A minibinder against a MarR family regulator

A phenylalanine stands out from a helix of the target, a MarR family transcriptional regulator from Anaerotruncus, offering a flat, nonpolar ring at a site rich in lysine and arginine. We follow a 73-residue minibinder as it is mutated against this surface. Every structure and outcome here comes from computation, and nothing has been measured.

Target sequence: MSDVNDAIRLDWALHALQKQCLARLFFNHSIHFGQPPLLCTIKKLGSCSQNELARTLNVSPASIAVSLKRMEKSGYIQKMHDPNDLRSNRIALTAAGQEAACWSEDVLRDVTRQKFAGFTEEECGQLMHFFARMQQNLIDYKNQLETE

Starting binder: SVKDRAFDIYAEKQDDYDDPEDLIFEVLKQLAEEGSATVEELLDLAKYALEKQVLDEEEFEKLKKKVLEVAGQ

Predicted starting complex, target first:
Amino acid sequence: MSDVNDAIRLDWALHALQKQCLARLFFNHSIHFGQPPLLCTIKKLGSCSQNELARTLNVSPASIAVSLKRMEKSGYIQKMHDPNDLRSNRIALTAAGQEAACWSEDVLRDVTRQKFAGFTEEECGQLMHFFARMQQNLIDYKNQLETE
Amino acid sequence: SVKDRAFDIYAEKQDDYDDPEDLIFEVLKQLAEEGSATVEELLDLAKYALEKQVLDEEEFEKLKKKVLEVAGQ
Repeated sequence: MSDVNDAIRLDWALHALQKQCLARLFFNHSIHFGQPPLLCTIKKLGSCSQNELARTLNVSPASIAVSLKRMEKSGYIQKMHDPNDLRSNRIALTAAGQEAACWSEDVLRDVTRQKFAGFTEEECGQLMHFFARMQQNLIDYKNQLETE
Repeated sequence: SVKDRAFDIYAEKQDDYDDPEDLIFEVLKQLAEEGSATVEELLDLAKYALEKQVLDEEEFEKLKKKVLEVAGQ
């Protein structure tokens, strides 16, 4: 149906525009695009291993190593000896890293709020209904793929 | 503007790169290939990345050399 194809095109365009807004905001705050997920995840965990980060974020160990090295150089993380595993280190945010994580969470929230500027309560309710339907469709499809 | 176009490319390609220096070089290379930026504008954008501390001085100097090599072609 042509209306579905138009909706799909808009969905892709919204994703791209949101990425453009975030890229500019993070760049101008000296934060690389790949860092906010790491900052926010380490903040949630309090401390973690490099492997734990890679698994949580579903990224390669090599990508995590590169990003962590740059974050350490920027002063956002510190590495500590893991008393339970002498061959691995725990990673935790510094004070600067904590501030960057909080700022990143605020920016992610604020861009999302801008997207819904001017929406009424009724319009937000309709959107939530449609998003819930899409979510359920993808849950069902994912379950189908896993059982077949 | 050239800066606006640079940010569009940066946002589009950032998932493909782990290192900001490589990403920024690819952005500048694409601007040059499109004819969207002069050599001076490319160097100004590299300097902007340094000013915003996305790159350090060593990375900026490497990038500047690469830009001049590409633009010199």

That phenylalanine is Phe27. In the starting model it is surrounded by the binder's Phe7 and Tyr10 from helix 1, Tyr48 and Lys52 from helix 3, and Val54 from the following loop. Farther out, the binder's Asp4, Asp15 and Asp56 form salt bridges with the target's Arg24, Lys19 and Lys73, respectively, while its Asp19 and Glu59 share the target's Arg70. All mutations are in the binder, and each variant is built on and compared with the running best, initially the starting design.

A11N ranks far lower than the start. The binder's Ala11, in helix 1, rests against the target's Gln20, and with asparagine there the complex cannot be modelled with confidence. A methyl group lets helices approach closely, so the larger, polar amide probably does not fit.

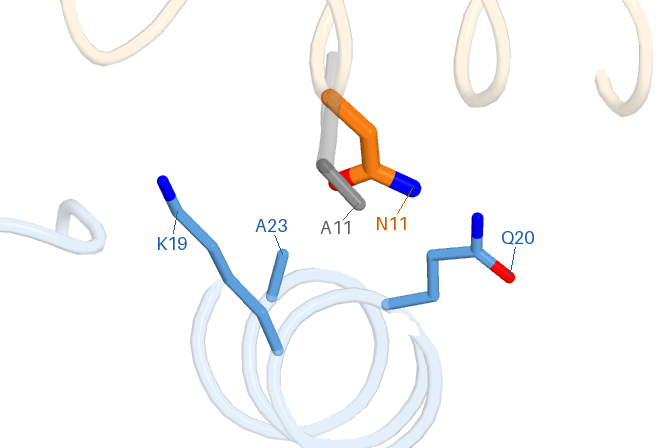
A11N near the target's Lys19, Gln20 and Ala23, with the old side chain gray, the new one orange and target residues blue. Here and below, any dashes link polar atoms that lie close in one sampled model; the text goes by what most predictions agree on, which may be fewer bonds.

E12Q/P20L/K52T is strongly disfavored by the calculation, and no reliable pose emerges. In the binder, Glu12 only grazes the target's Lys19, but Pro20 in helix 2 lies against the target's His32 and Arg70, and Lys52 meets its Phe27, Asn28 and Ser30. Losing the rigid proline or the long lysine could be costly, though their effects cannot be separated.

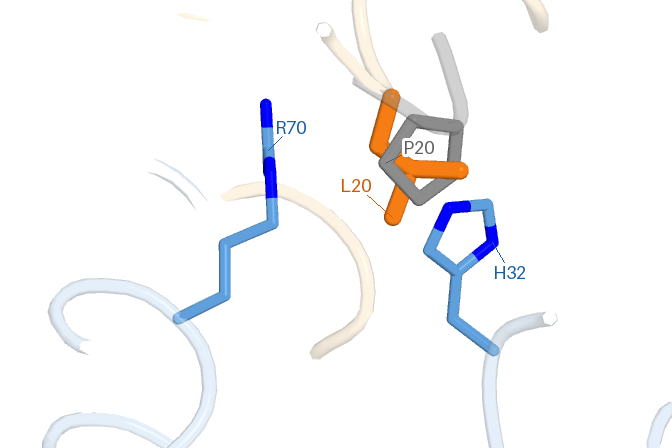
P20L beside the target's His32 and Arg70.

Y10W leaves the ranking essentially unchanged. The binder's Tyr10 contacts the target's Ala23 and Phe27, whereas tryptophan contacts Phe27 and Phe33. Hydrogen bonds appear to the target's Asn28 and Arg70, and one to its Ser63 disappears. The larger ring seems to trade contacts without net gain, and the starting design stays.

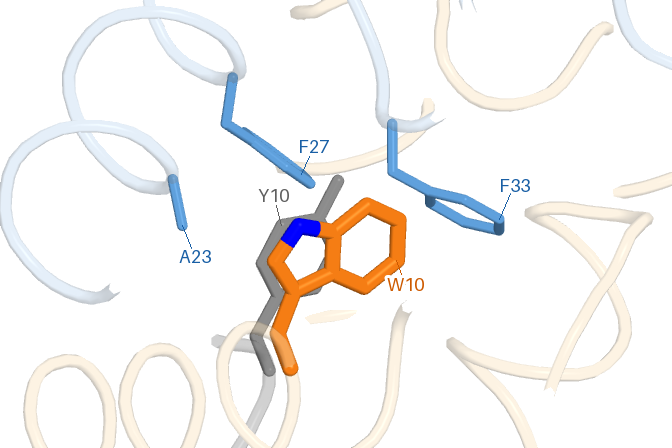
Y10W with the target's Ala23, Phe27 and Phe33.

K3I ranks higher and becomes the running best. Lys3, early in the binder's helix 1, has no consistent partner, and isoleucine just brushes the target's Arg24. Elsewhere, the binder's Gln14 reaches the target's Lys19, and its Glu59 adds a salt bridge to the target's Lys73. With so little direct contact, the benefit may come from removing a positive charge near a positive surface.

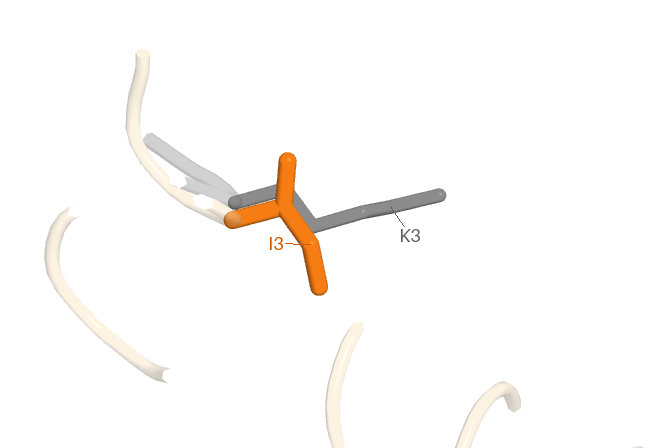
K3I, with no target residue close enough to be drawn.

F7Y is predicted to weaken binding. Tyrosine lies against the target's Arg24 and Phe27 just as the binder's Phe7 does, and the binder's Lys52 even gains a hydrogen bond to the target's Asn28. These contacts do not explain the loss, although a hydroxyl may be awkward to accommodate in a snug, nonpolar spot.

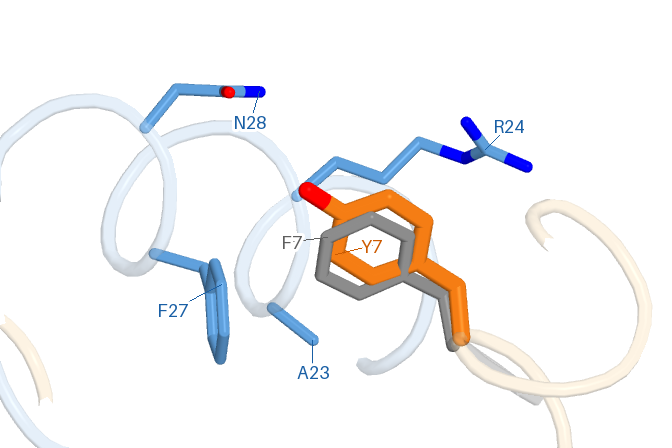
F7Y among the target's Ala23, Arg24, Phe27 and Asn28.

Y10K falls far below the running best. There, the binder's Tyr10 covers the target's Ala23 and Phe27 and hydrogen-bonds to its His32, while the lysine variant has no dependable placement. Since tryptophan is tolerated, this position likely needs a broad ring, and a positive charge suits the site poorly.

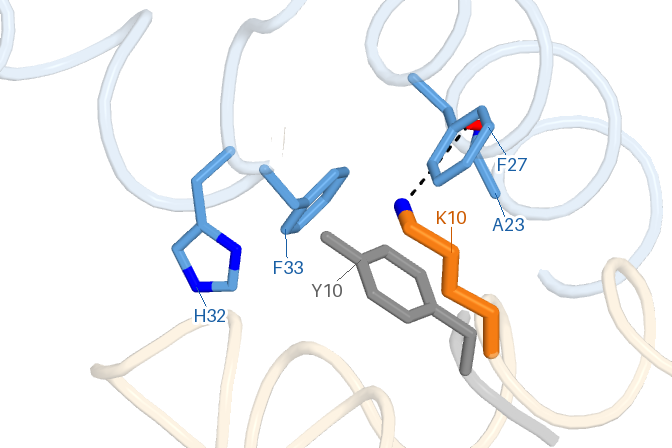
Y10K facing the target's Ala23, Phe27, His32 and Phe33.

Y10W/Q14M/K65A is computed to be unfavorable. The binder's Trp10 keeps the target's Ala23 and Phe27 but lacks the tyrosine's hydrogen bond to His32. Methionine at binder position 14 retains the glutamine's contacts with the target's Lys19 and Phe33 and adds Ala23. Position 65, in helix 4, stays clear of the target. Backbone hydrogen bonds also form with the target's Lys19 and His32, so the contacts give no clear account of the drop.

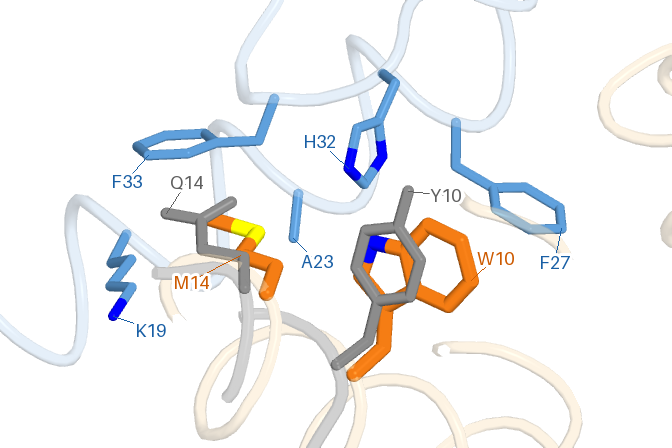
Q14M and Y10W with the target's Lys19, Ala23, Phe27, His32 and Phe33.

With E59L, predicted binding weakens sharply. Glu59, in the binder's helix 4, bridges the target's Arg70 and Lys73, and leucine engages neither. The binder's Glu21 picks up the target's Arg70, but its Asp18 leaves the target's Ser63 and Val66. A carboxylate between these positive side chains appears to anchor this end of the interface.

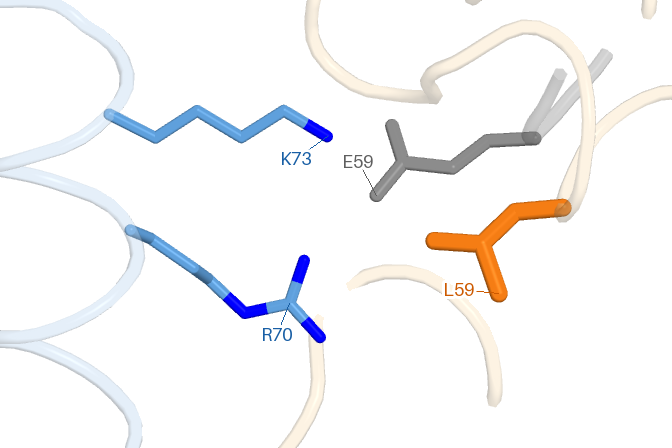
E59L opposite the target's Arg70 and Lys73.

The calculation disfavors P20G/E21D/L23V, which trims the beginning of the binder's helix 2. Where proline sits firmly against the target's His32 and Arg70, glycine only skims Val66 and Arg70. The acid at binder position 21 remains marginal to the target's Arg70, and valine gives up the leucine's faint touch on His32. The binder's Asp19 also loses its salt bridge, and Asp18 its hydrogen bond. Smaller side chains and a looser backbone plausibly act together.

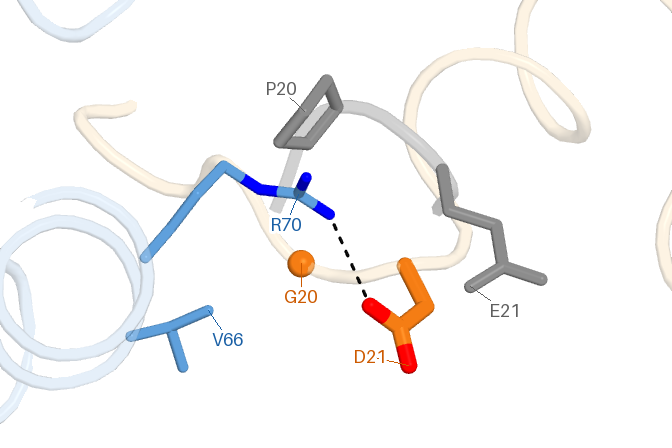
P20G and E21D near the target's Val66 and Arg70, with the old binder laid onto the new pose.

F7Q ranks much lower, leaving the binder without a convincing position on the target. The ring of its Phe7 covers the target's Phe27 and Arg24, and a flexible, polar amide is presumably a poor replacement for that flat, nonpolar face.

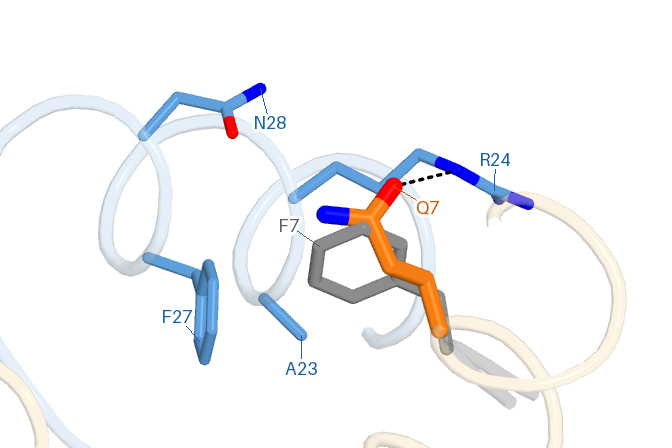
F7Q next to the target's Ala23, Arg24, Phe27 and Asn28.

K52M comes out unfavorable in the calculation. Like the binder's Lys52, methionine lies along the target's Phe27 and Asn28 and keeps the backbone hydrogen bond to Ser30. What disappears is the salt bridge between the binder's Glu59 and the target's Lys73. The local contacts do not reveal why lysine is preferred.

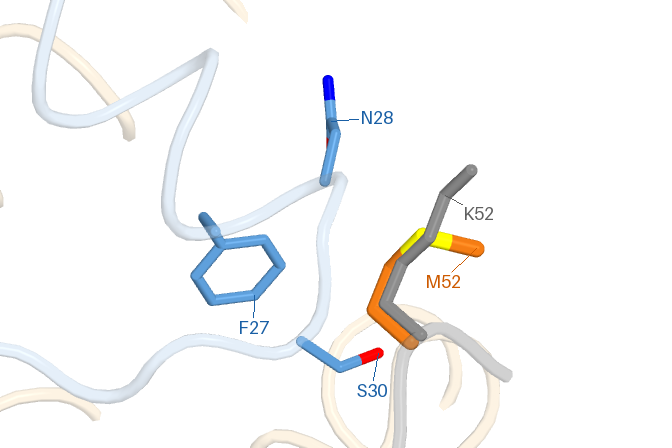
K52M alongside the target's Phe27, Asn28 and Ser30.

F7L/Q14M/P20I ranks below the running best. The binder's Leu7 and Met14 keep their predecessors' partners, but Ile20 exchanges the target's Arg70 for Phe33. The binder's Asp19 and Glu59 lose salt bridges to the target's Arg70 and Lys73, respectively, while its Asp8 gains one to Arg24. The interface seems to loosen around the target's Arg70, though no single mutation can be blamed.

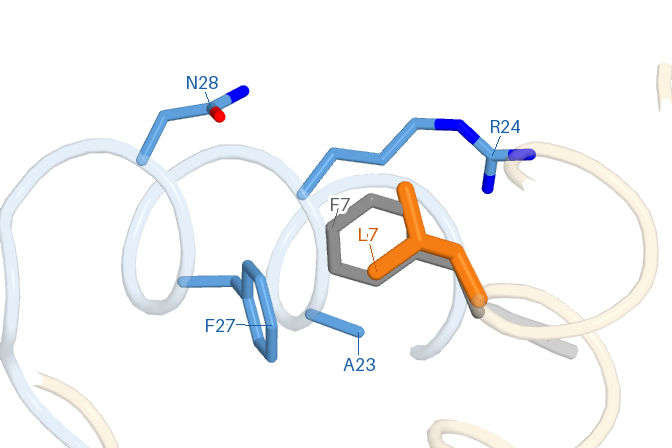
F7L with the target's Ala23, Arg24, Phe27 and Asn28.

D8Q is predicted to strengthen binding, and it joins K3I in the running best. Asp8, in the binder's helix 1, scarcely reaches the target's Gln20, whereas the longer, neutral glutamine lies against it. The binder's Phe7, Ala11 and Ala49 also gain contacts with the target's Ala23, Lys19 and Phe27, respectively, although its Gln14 leaves Lys19. The helix probably seats better, which suggests that even on a positive surface an acid is not best everywhere.

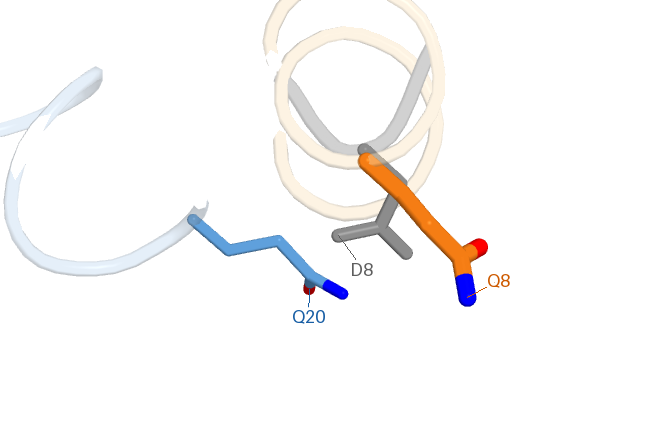
D8Q beside the target's Gln20.

A11I/D15N/D56E is computed to be highly unfavorable and yields no trustworthy complex. It puts a branched side chain where the binder's Ala11 fits against the target's Lys19 and Gln20, neutralizes the aspartate paired with Lys19, and lengthens the one paired with Lys73. Crowding at binder position 11 would agree with A11N, but either altered salt bridge could contribute.

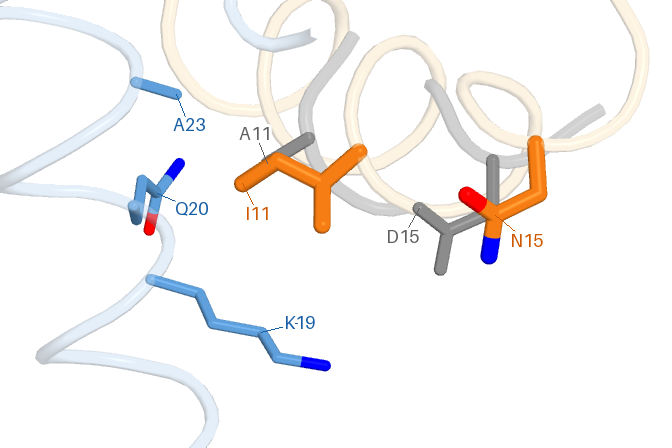
A11I and D15N near the target's Lys19, Gln20 and Ala23.

F7D drops far down the ranking, again with no credible pose. In the running best, the binder's Phe7 spans the target's Ala23, Arg24 and Phe27. A short, charged aspartate cannot cover that surface and would likely be costly to bury.

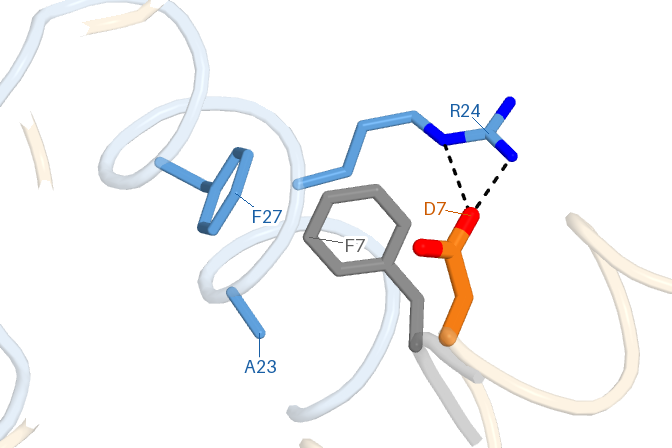
F7D facing the target's Ala23, Arg24 and Phe27.

Y10W/Q14M/L50A is favored by the calculation, and all three mutations are carried forward. The binder's Trp10 keeps the target's Ala23 and Phe27 but not Phe33. Its Met14 gives up the glutamine's hydrogen bond to the backbone of the target's Gly34 and lies across Lys19, Ala23 and Phe33, a good setting for a flexible, nonpolar chain. Position 50, in helix 3, has no lasting target contact before or after. The binder's Glu21 gains a salt bridge to the target's Arg70, while its Gln8 leaves Gln20 and its Tyr48 loses a hydrogen bond to Asn28.

Recall that Y10W/Q14M ranks lower when combined with K65A, before D8Q is present. Both the background and the accompanying mutation differ, so the gain belongs to the whole combination.

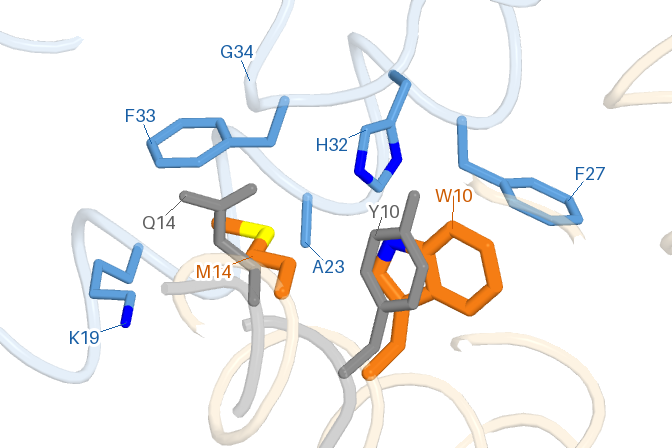
Y10W and Q14M with the target's Lys19, Ala23, Phe27, His32, Phe33 and Gly34.

K65A makes no appreciable difference to the ranking and is not kept. Neither lysine nor alanine at this helix 4 position engages the target. That makes K65A a less likely cause of the drop with Y10W/Q14M/K65A, although the background has since changed.

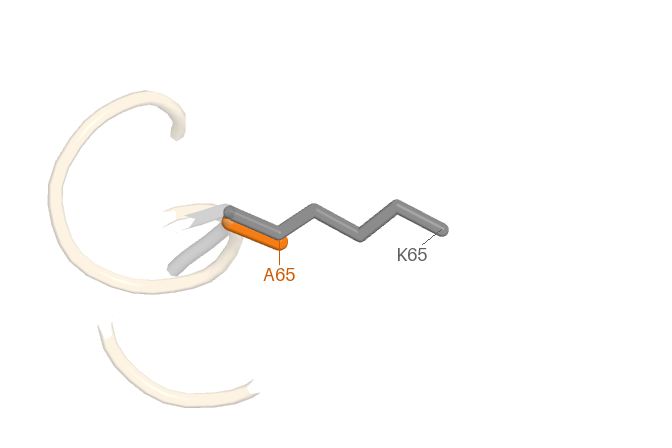
K65A, with no target residue near enough to be shown.

F7E is predicted to weaken binding greatly. Glutamate forms a salt bridge with the target's Arg24 but abandons Phe27, and the binder's Trp10 slips off the target's Ala23. The new ion pair apparently cannot repay the lost nonpolar packing, in keeping with the other polar replacements here.

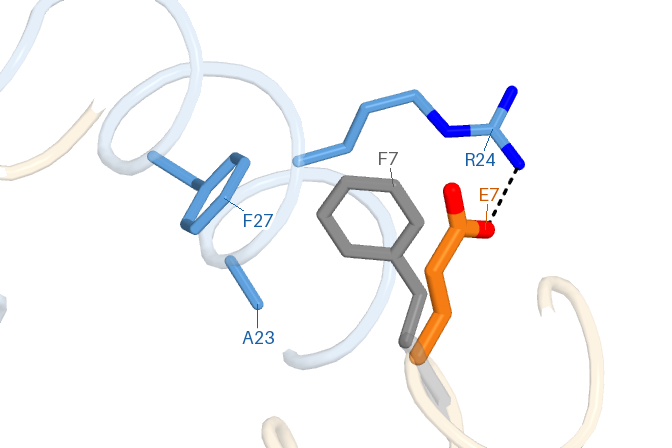
F7E near the target's Ala23, Arg24 and Phe27.

W10Y/D18P/P20I ranks lower and is set aside. Tyrosine and isoleucine keep the target partners of the binder's Trp10 and Pro20. Proline at loop position 18 still touches the target's Val66 but loses the aspartate's hydrogen bond to Ser63, and the binder's Asp19 loses its salt bridge to the target's Arg70. Disturbance of this acidic loop is a plausible cause, though the mutations are not separated.

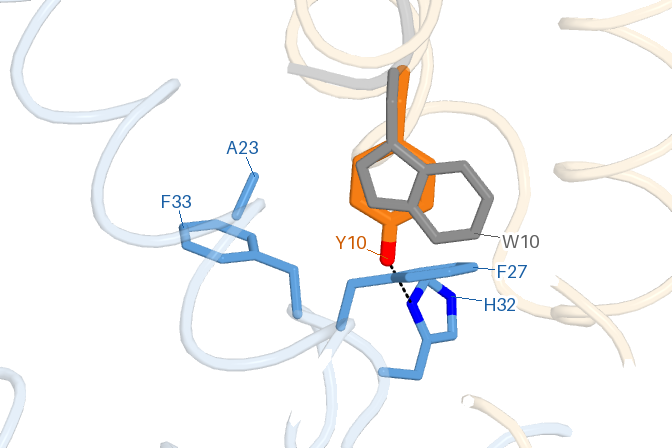
W10Y with the target's Ala23, Phe27, His32 and Phe33.

The best design overall is therefore K3I/D8Q/Y10W/Q14M/L50A. It ranks far higher than the start, and its interface is predicted with confidence.

Final binder: SVIDRAFQIWAEKMDDYDDPEDLIFEVLKQLAEEGSATVEELLDLAKYAAEKQVLDEEEFEKLKKKVLEVAGQ

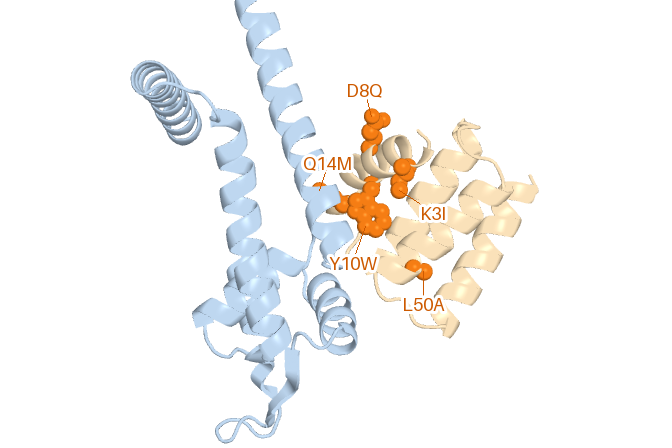
The whole final complex, with the target pale blue, the binder pale orange and the side chains that differ from the start as orange spheres.

The predictions favor a binder that encloses the target's Phe27 with aromatic and other nonpolar surfaces. Binder position 7 prefers phenylalanine, and position 10 takes tyrosine or tryptophan. Tyr48, Ala49, Lys52 and Gln53 complete the enclosure, with lysine preferred to methionine at 52. Along helix 1, the calculation favors isoleucine over lysine at 3, glutamine over aspartate at 8, and a small alanine at 11. Methionine at 14 is favored only together with Trp10 and Ala50.

Around this center, the models place binder acids opposite the target's positive residues: Asp4 at Arg24, Asp15 at Lys19, Asp19 and Glu21 at Arg70, Asp56 at Lys73, and Glu59 between Arg70 and Lys73. Only Glu59 is tested alone, and replacing it with leucine is strongly disfavored. Pro20 also appears worth keeping, since every variant that replaces it ranks lower, though always alongside other mutations. The predictions argue against polar or charged side chains at 7, lysine at 10, extra bulk at 11, and giving up the packing on the target's Phe27 for another salt bridge.